TonB is an energy transducer that powers nutrient import across the outer membrane of Gram-negative bacteria. The target here was a TonB sequence from Larkinella, possibly a single domain of the protein. Its site was a face of β-strands bordered by loops, where aromatic and aliphatic side chains lay among arginines and lysine.

The target sequence was: MKKLVLILGFWGLIGSVYGQQQRVEVKIKDAKDRTFGPVETSPEYPGGIEPYFNQNTRYPKEARQNGIKGRVFVSFRIDSLGYIQDSTVRVIRGLGYGCDEEAVRLVRNMARWKPGTVLNKPVSVKYNIPVLFPPKP

The starting design, a 64-residue helical minibinder, was: MKLTKEQKKEIIKFFKENWPGFKPEYFELMKEDNYEFIRDLIEDFLEDDETPEEIKEFLKRFLN

Backbone model:
């Protein structure tokens, strides 16, 4: 059932792209440029992204004391071997109060991912995770 | 500095359709933040050597 939802999402992307097709169509047709654009399978974290952050996120003392809540948005590249490329880890939008540093620590400590694929071949994918503070119980 | 309503619709649609890392939380941020979050996101893609050049050219249209 969840796989069918992903297929429908992919199908919907194809349909929508024709309204913008001149600008995006080129990257879809060029297999070597799969680092950005639709993938056939998305990168997957073994055990799940949400459980990882729920179990490992530390709510910084300074953030707790100041009632800081929200999401830190972290960008990074997952290579075709499933590893996060440390040099690509960046905070796009932060919260401060130690949350940004914690979010980066968490992402850099993630284990190997299952890489995304196109035509059954693993590809490098630029990915983003909103890291929630405080973490869910 | 600010994006027009049409430019914002265009860039949100682009990321939604073409970036596997796009999350619903980004949609809400982009609706409320006309330029700071979107600019920072675009610049992150521009700094990435693996972003295709055609995509960089498209994204630059949304910067001053």
């Amino acid at each position: 059932m969840k796989k069918l939802v992903l297929i429908l999402g992919f199908w919907g992307l194809i349909g929508s792209v024709y309204g913008q097709q001149q600008r995006v169509e080129v990257k879809i047709k060029d297999a070597k440029d799969r680092t950005f654009g639709p993938v056939e399978t998305s990168p997957e974290y073994p055990g799940g992204i949400e459980p990882y952050f729920n179990q490992n996120t530390r709510y910084p003392k300074e953030a707790r004391q100041n009632g800081i809540k929200g999401r830190v948005f972290v960008s990074f590249r997952i290579d075709s071997l499933g590893y996060i490329q440390d040099s690509t880890v960046r905070v796009i939008r932060g919260l401060g109060y130690g949350c940004d540093e914690e979010a980066v620590r968490l992402v850099r400590n993630m284990a190997r991912w299952k890489p995304g694929t196109v035509l059954n071949k693993p590809v490098s994918v630029k990915y983003n995770i909103p890291v929630l503070f405080p973490p869910k119980p | 500095m600010k994006l027009t309503k049409e430019q914002k619709k265009e860039i949100i649609k682009f990321f939604k359709e073409n970036w596997p890392g796009f999350k619903p939380e980004y949609f809400e941020l982009m609706k409320e933040d006309n330029y700071e979050f979107i600019r920072d996101l675009i610049e992150d893609f521009l700094e990435d050597d693996e972003t295709p050049e055609e995509i960089k050219e498209f994204l630059k249209r949304f910067l001053n």

All structures and changes in binding described here were computed, and none was checked by experiment.

In the starting model, the binder's first helix rested on target F36, and the following loop ran along target residues V125 to N128. Its second helix covered target F73, while its third helix and the next loop faced target I92, R77, R90 and K126. Mutations are named by binder position, and each mutant was made from the parent sequence, the best design up to that point.

The mutation W19F improved predicted affinity. The tryptophan had packed on target F36 and N128 and hydrogen-bonded to the backbone of K126; the phenylalanine packed on K126 and N128. The binder shifted, gaining a salt bridge from its D40 to target R93 but losing hydrogen bonds to target G37 and Y127. The smaller ring may have seated better against the strand. This mutant became the parent sequence.

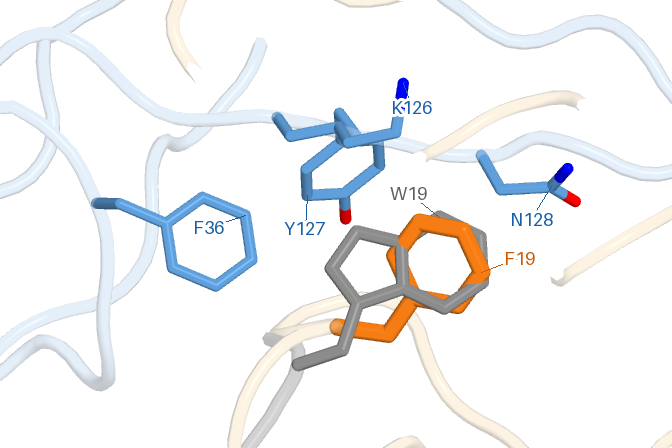
W19F with target F36, K126, Y127 and N128; in the close-ups, the old side chain is gray, the new one orange and the target's residues blue. These views use one predicted model apiece and draw its polar contacts as dashes; some don't hold up in repeat predictions, and the text doesn't count them.

The Y26N+D44T mutant was predicted to bind far less strongly than the parent sequence, and it had no reliable bound model. Y26 had packed on target F73, N128 and P130 and hydrogen-bonded to N128. D44 had paired with target R90 and K126 and hydrogen-bonded to S75. A neutral threonine cannot replace those salt bridges, although the change at 26 may also have contributed.

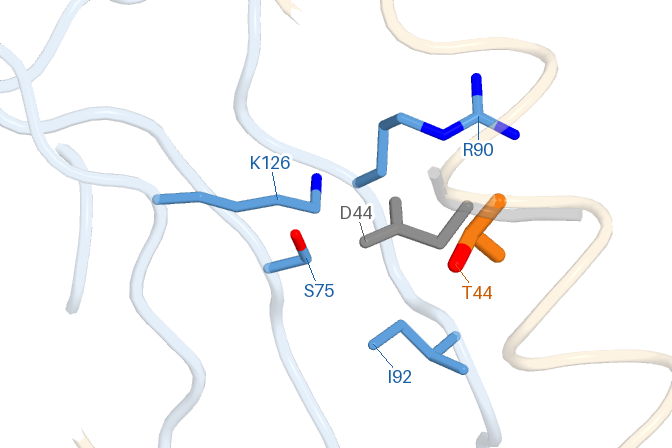
D44T, laid onto the parent's pose, with target S75, R90, I92 and K126.

L29R+F37Y pushed computed binding sharply downward and left the binder's placement uncertain. Both original side chains had rested on target F73, with F37 also touching target R93. A charge and a hydroxyl were plausibly unwelcome around that nonpolar ring, but their effects could not be separated.

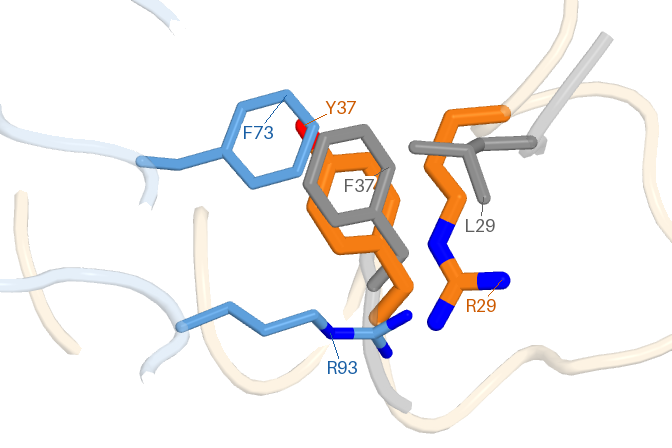
F37Y and L29R, laid onto the parent's pose, with target F73 and R93.

Carrying F19M+F45Y, the binder was expected to bind more strongly than the parent sequence. Methionine at 19 kept the contact with target N128 but gave up K126, while tyrosine at 45 lay against target F36 and K126, as phenylalanine had. The pose shifted, and binder Y26 lost its hydrogen bond to target N128. These contacts offered no clear explanation for the gain. Both mutations were carried forward.

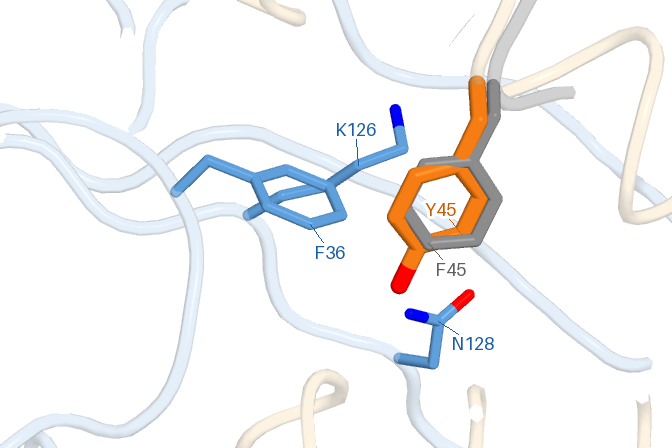
F45Y with target F36, K126 and N128.

The F14M+E25S+D48F mutant was judged far worse in predicted binding, and no trustworthy complex emerged. F14 had packed on target F36, E25 had formed a salt bridge with target R71, and D48 had bridged target R77 and K126. Removing both carboxylates probably left the binder less suited to this basic surface, though the loss of the ring at 14 could also have mattered.

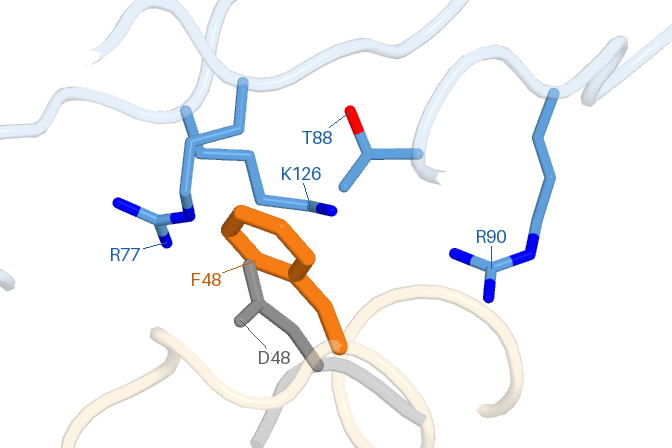
D48F, laid onto the parent's pose, with target R77, T88, R90 and K126.

With P20W+L29I, predicted affinity was essentially maintained. The proline had touched target V39, V125 and Y127. In a shifted pose, the tryptophan kept the latter two and spread across target E40 to P43, while its backbone hydrogen-bonded to that of N128. Isoleucine at 29 still lay on target F73. The broader contact brought no net benefit, and the parent sequence was retained.

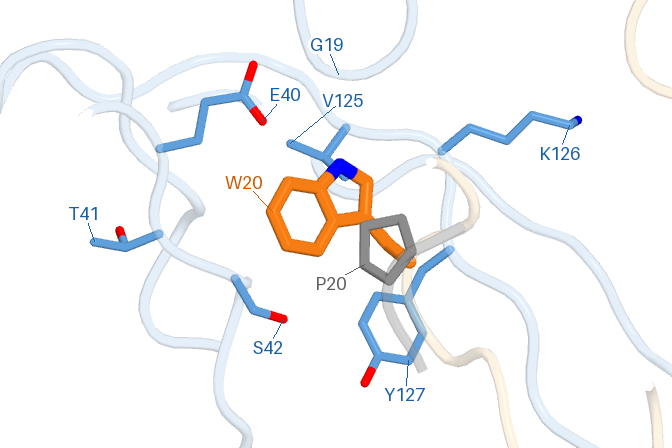
P20W, with the old binder laid onto the new pose, and target G19, E40, T41, S42, V125, K126 and Y127.

The D40S+E50W+F62L mutant appeared, in the calculations, to bind much less strongly, and it could not be placed with confidence. D40 had only grazed target I92, and F62 had made no steady contact. Binder E50, however, had formed a salt bridge with target R77 and hydrogen bonds to T35 and S124. Its replacement was the likeliest cause, although F62L might have disturbed the binder's own fold.

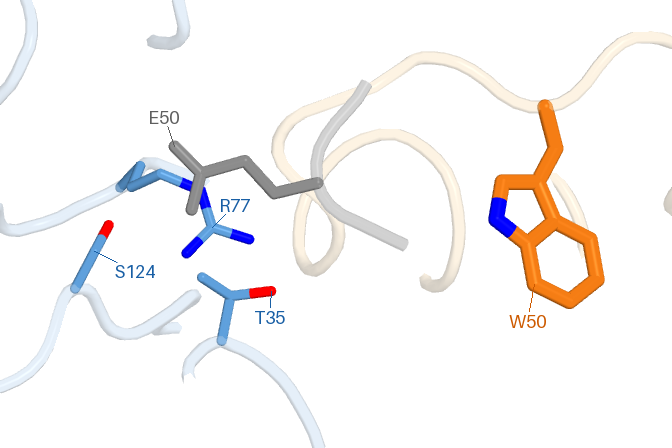
E50W, laid onto the parent's pose, with target T35, R77 and S124.

M19K+Y26W+E50Q drove predicted binding steeply down, with no dependable pose. M19 had packed on target N128, and Y26 on target F73, N128 and P130. The mutations added a positive charge near a basic surface, enlarged the ring at 26 and neutralized the partner of target R77. Any of these could have been responsible.

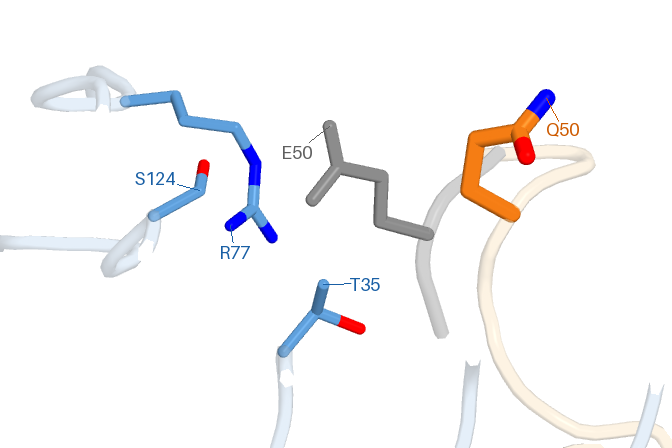
E50Q, laid onto the parent's pose, with target T35, R77 and S124.

With M19N+G21N+I55M, the binder was predicted to be weaker than the parent sequence. Asparagine at 21 packed on target Y127 and hydrogen-bonded to the backbone of N128, residues the glycine had scarcely reached. Asparagine at 19, however, nearly lost touch with target N128. M55 kept the isoleucine's contact with target F36, but binder Y45 left that ring as the pose shifted. The new hydrogen bond apparently did not repay the lost packing.

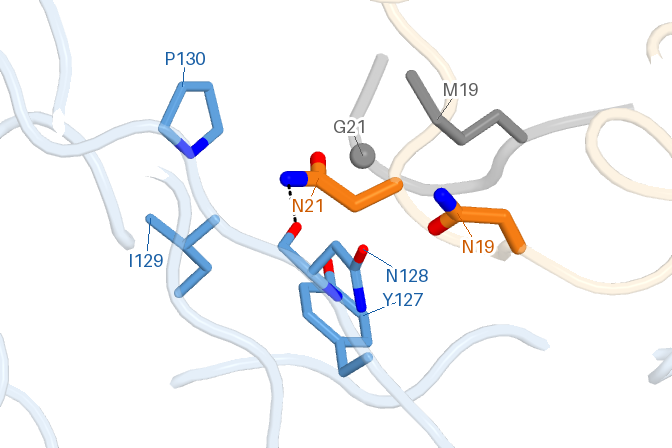
G21N and M19N with target Y127, N128, I129 and P130.

The computed binding of E17D+D48P was rated far worse than that of the parent sequence, and the complex was poorly defined. E17 had merely brushed target P38, whereas D48 had paired with target R77 and K126. Proline removed that charge and restricted the loop's backbone, making it the more probable culprit.

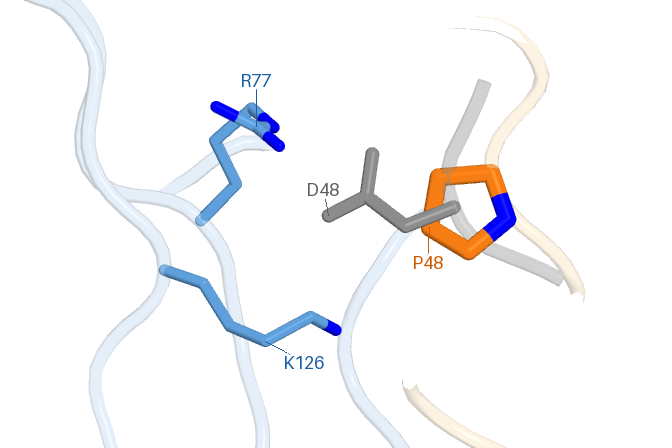
D48P with target R77 and K126.

M19F+Y26D+Y45W greatly improved predicted affinity. Where methionine had packed only on target N128, the restored F19 lay against S75, I92, K126, Y127 and N128. Aspartate at 26 gave up the tyrosine's contact with target N128, kept F73 and P130, and formed a salt bridge with R71. W45 took over the packing on target F36 and K126.

In the shifted pose, the backbone of binder P20 hydrogen-bonded to target N128, and binder F22 settled on target F73. A smaller, acidic residue at 26 may have let the loop approach the strands more closely, but no mutation could be credited alone. This mutant became the parent sequence.

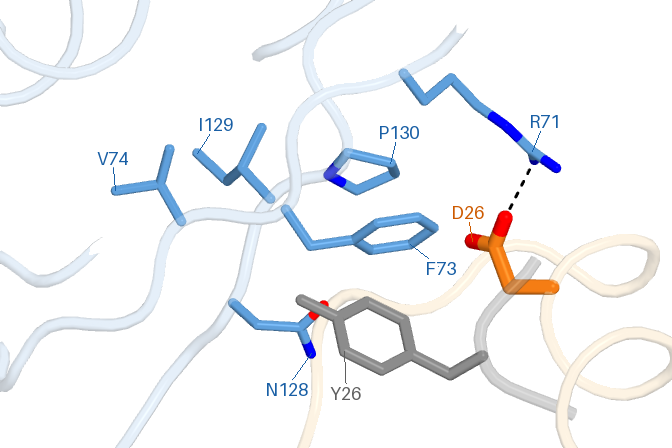
Y26D with target R71, F73, V74, N128, I129 and P130.

The N18Q+E47Q mutant was expected to bind far more weakly than its parent. Glutamine at 18 still packed on target F36, and position 47 remained at the fringe of target R90. As the pose moved, binder P52 left target F36 and binder E50 gained a hydrogen bond to target S124. Such modest differences did not explain so large a decline, though the lost negative charge may have contributed.

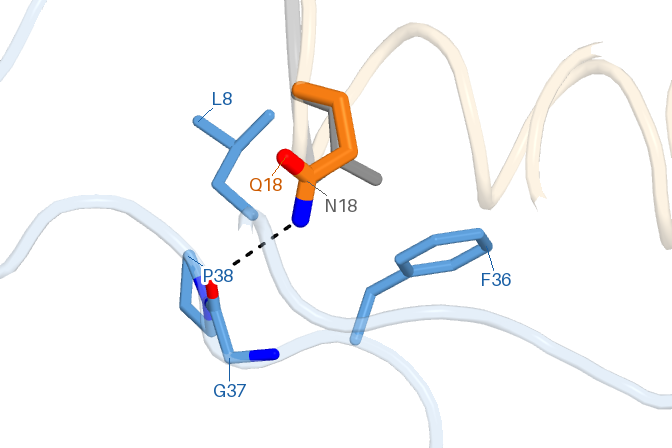
N18Q, with the old binder laid onto the new pose, and target L8, F36, G37 and P38.

E25Y+E32W+E50Y lowered modelled binding sharply and gave no credible pose. Binder E25 and E50 had formed salt bridges with target R71 and R77, respectively, while E32 had made only glancing contact with target R93. Aromatic rings can stack on arginine, but here they seemed poor substitutes for complementary charges.

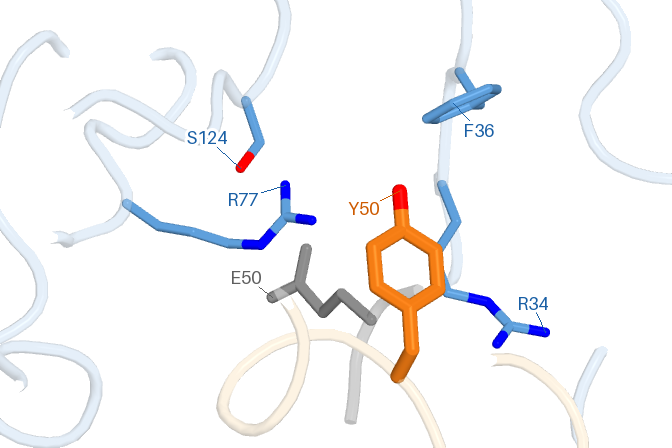
E50Y, laid onto the parent's pose, with target R34, F36, R77 and S124.

Bearing P20L+L41F, the design was predicted to be a much weaker binder. L20 kept the proline's packing on target V125 and Y127 and added P43 and a backbone hydrogen bond to K126. F41 reached beyond the leucine's partner, target I92, to F73, while binder F22 and L29 both lost contact with that ring. The larger residue at 41 may have crowded them out, although P20L was not tested separately.

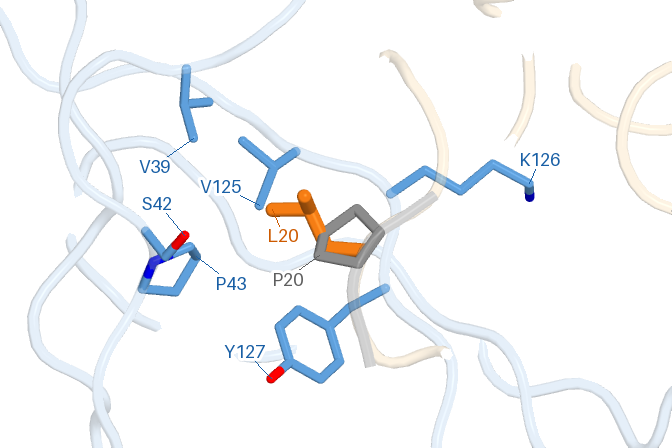
P20L with target V39, S42, P43, V125, K126 and Y127.

L29D+D48Q was judged far inferior to the parent sequence in predicted binding, and its position on the target was unresolved. Aspartate put a charge where leucine had covered target F73, and glutamine removed the charge that had engaged target R77 and K126. Either mismatch could have accounted for the result.

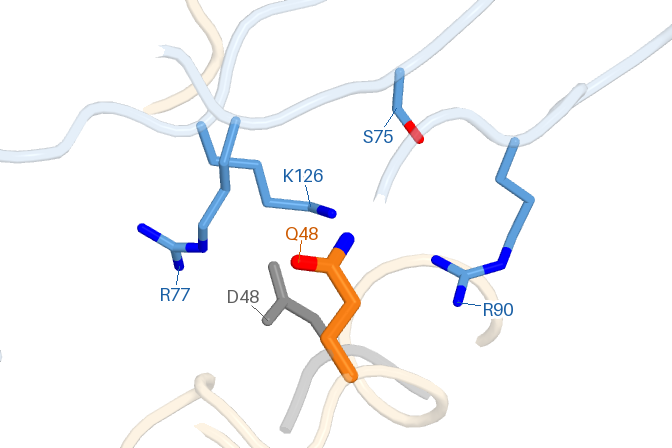
D48Q, laid onto the parent's pose, with target S75, R77, R90 and K126.

The single mutation D48T greatly worsened predicted affinity. The aspartate's salt bridges with target R77 and K126 gave way to a hydrogen bond with K126. Farther off, binder F19 lost contact with target S75, and P20 lost a backbone hydrogen bond to target N128. A neutral polar group apparently could not stand in for the carboxylate, consistent with the earlier mutants at this position.

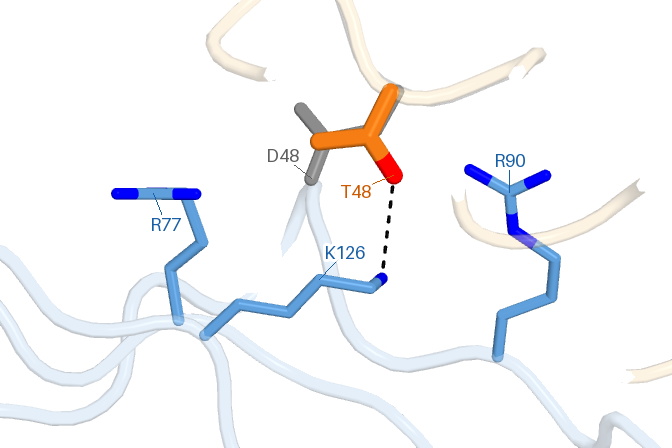
D48T with target R77, R90 and K126.

The F37A mutant was computed to bind much less tightly than the parent sequence. Alanine still touched target R93 but could not reach F73, on which the phenylalanine had packed. The pose shifted, again costing the F19 contact with target S75 and a hydrogen bond from P20 to target N128. The ring at 37 thus seemed to help seat the whole binder.

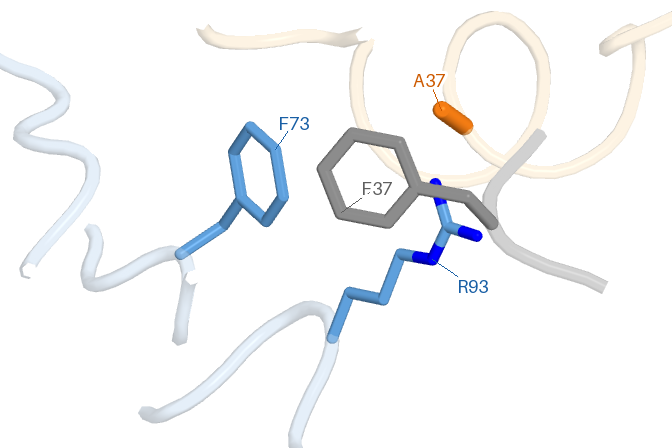
F37A with target F73 and R93.

F22Y pushed predicted binding far downward. The phenylalanine had lain against target F73 and N128, but the tyrosine retained only N128, and the same contacts of binder F19 and P20 were lost. The added hydroxyl may have lacked room or a hydrogen-bonding partner, drawing the ring away from target F73.

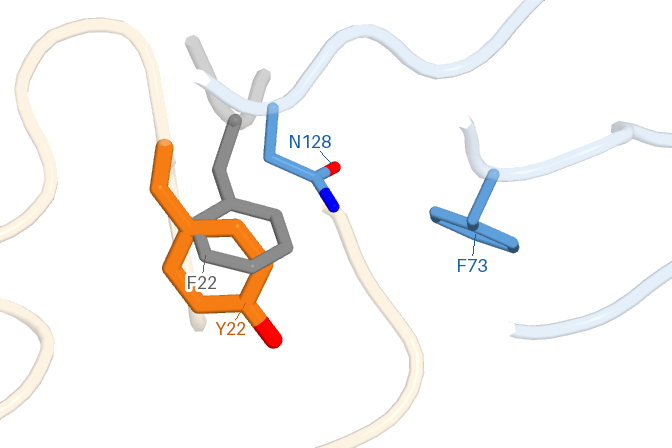
F22Y with target F73 and N128.

Carrying F19Y, the binder was expected to be far weaker than the parent sequence. The tyrosine kept the packing on target I92, K126, Y127 and N128 and hydrogen-bonded to S75, which phenylalanine had simply touched. Binder P20, however, lost a backbone hydrogen bond to target N128. The new bond perhaps failed to cover the cost of burying a hydroxyl and disturbing the loop.

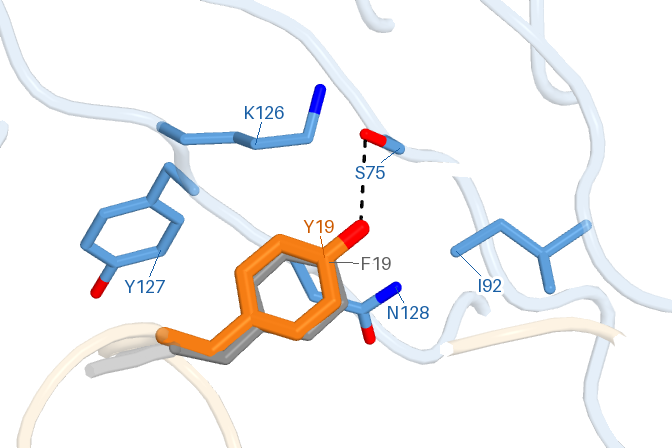
F19Y with target S75, I92, K126, Y127 and N128.

The best design overall was therefore the M19F+Y26D+Y45W mutant, which differed from the start by W19F+Y26D+F45W. It was predicted to bind far better than the starting design, with a confidently modelled interface.

Its sequence was: MKLTKEQKKEIIKFFKENFPGFKPEDFELMKEDNYEFIRDLIEDWLEDDETPEEIKEFLKRFLN

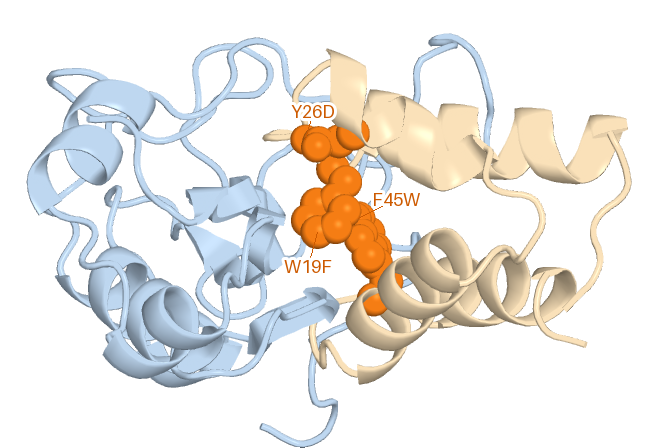
The final complex, with the target pale blue, the binder pale orange and the side chains that differ from the start as orange spheres.

Taken together, the predictions favored a closely fitted nonpolar center flanked by acidic side chains. Phenylalanine suited binder position 19, between target I92 and the K126 to N128 strand, with the backbone of binder P20 hydrogen-bonded to that strand. Target F73 was best covered by phenylalanines at 22 and 37, with an aliphatic residue at 29. Position 45 accepted several aromatic rings against target F36 and K126, with tryptophan in the best design.

Among the charges, the clearest preference was for aspartate at binder position 48, between target R77 and K126. Binder D44 facing target R90 and K126, binder E50 facing target R77, and binder E25 and D26 facing target R71 fitted the same pattern, although each was changed only alongside other residues. The predictions argued against neutralizing these carboxylates, adding a hydroxyl to the rings at 19 or 22, shrinking the side chain at 37, or assuming that an extra contact would repay a disturbance to its neighbors.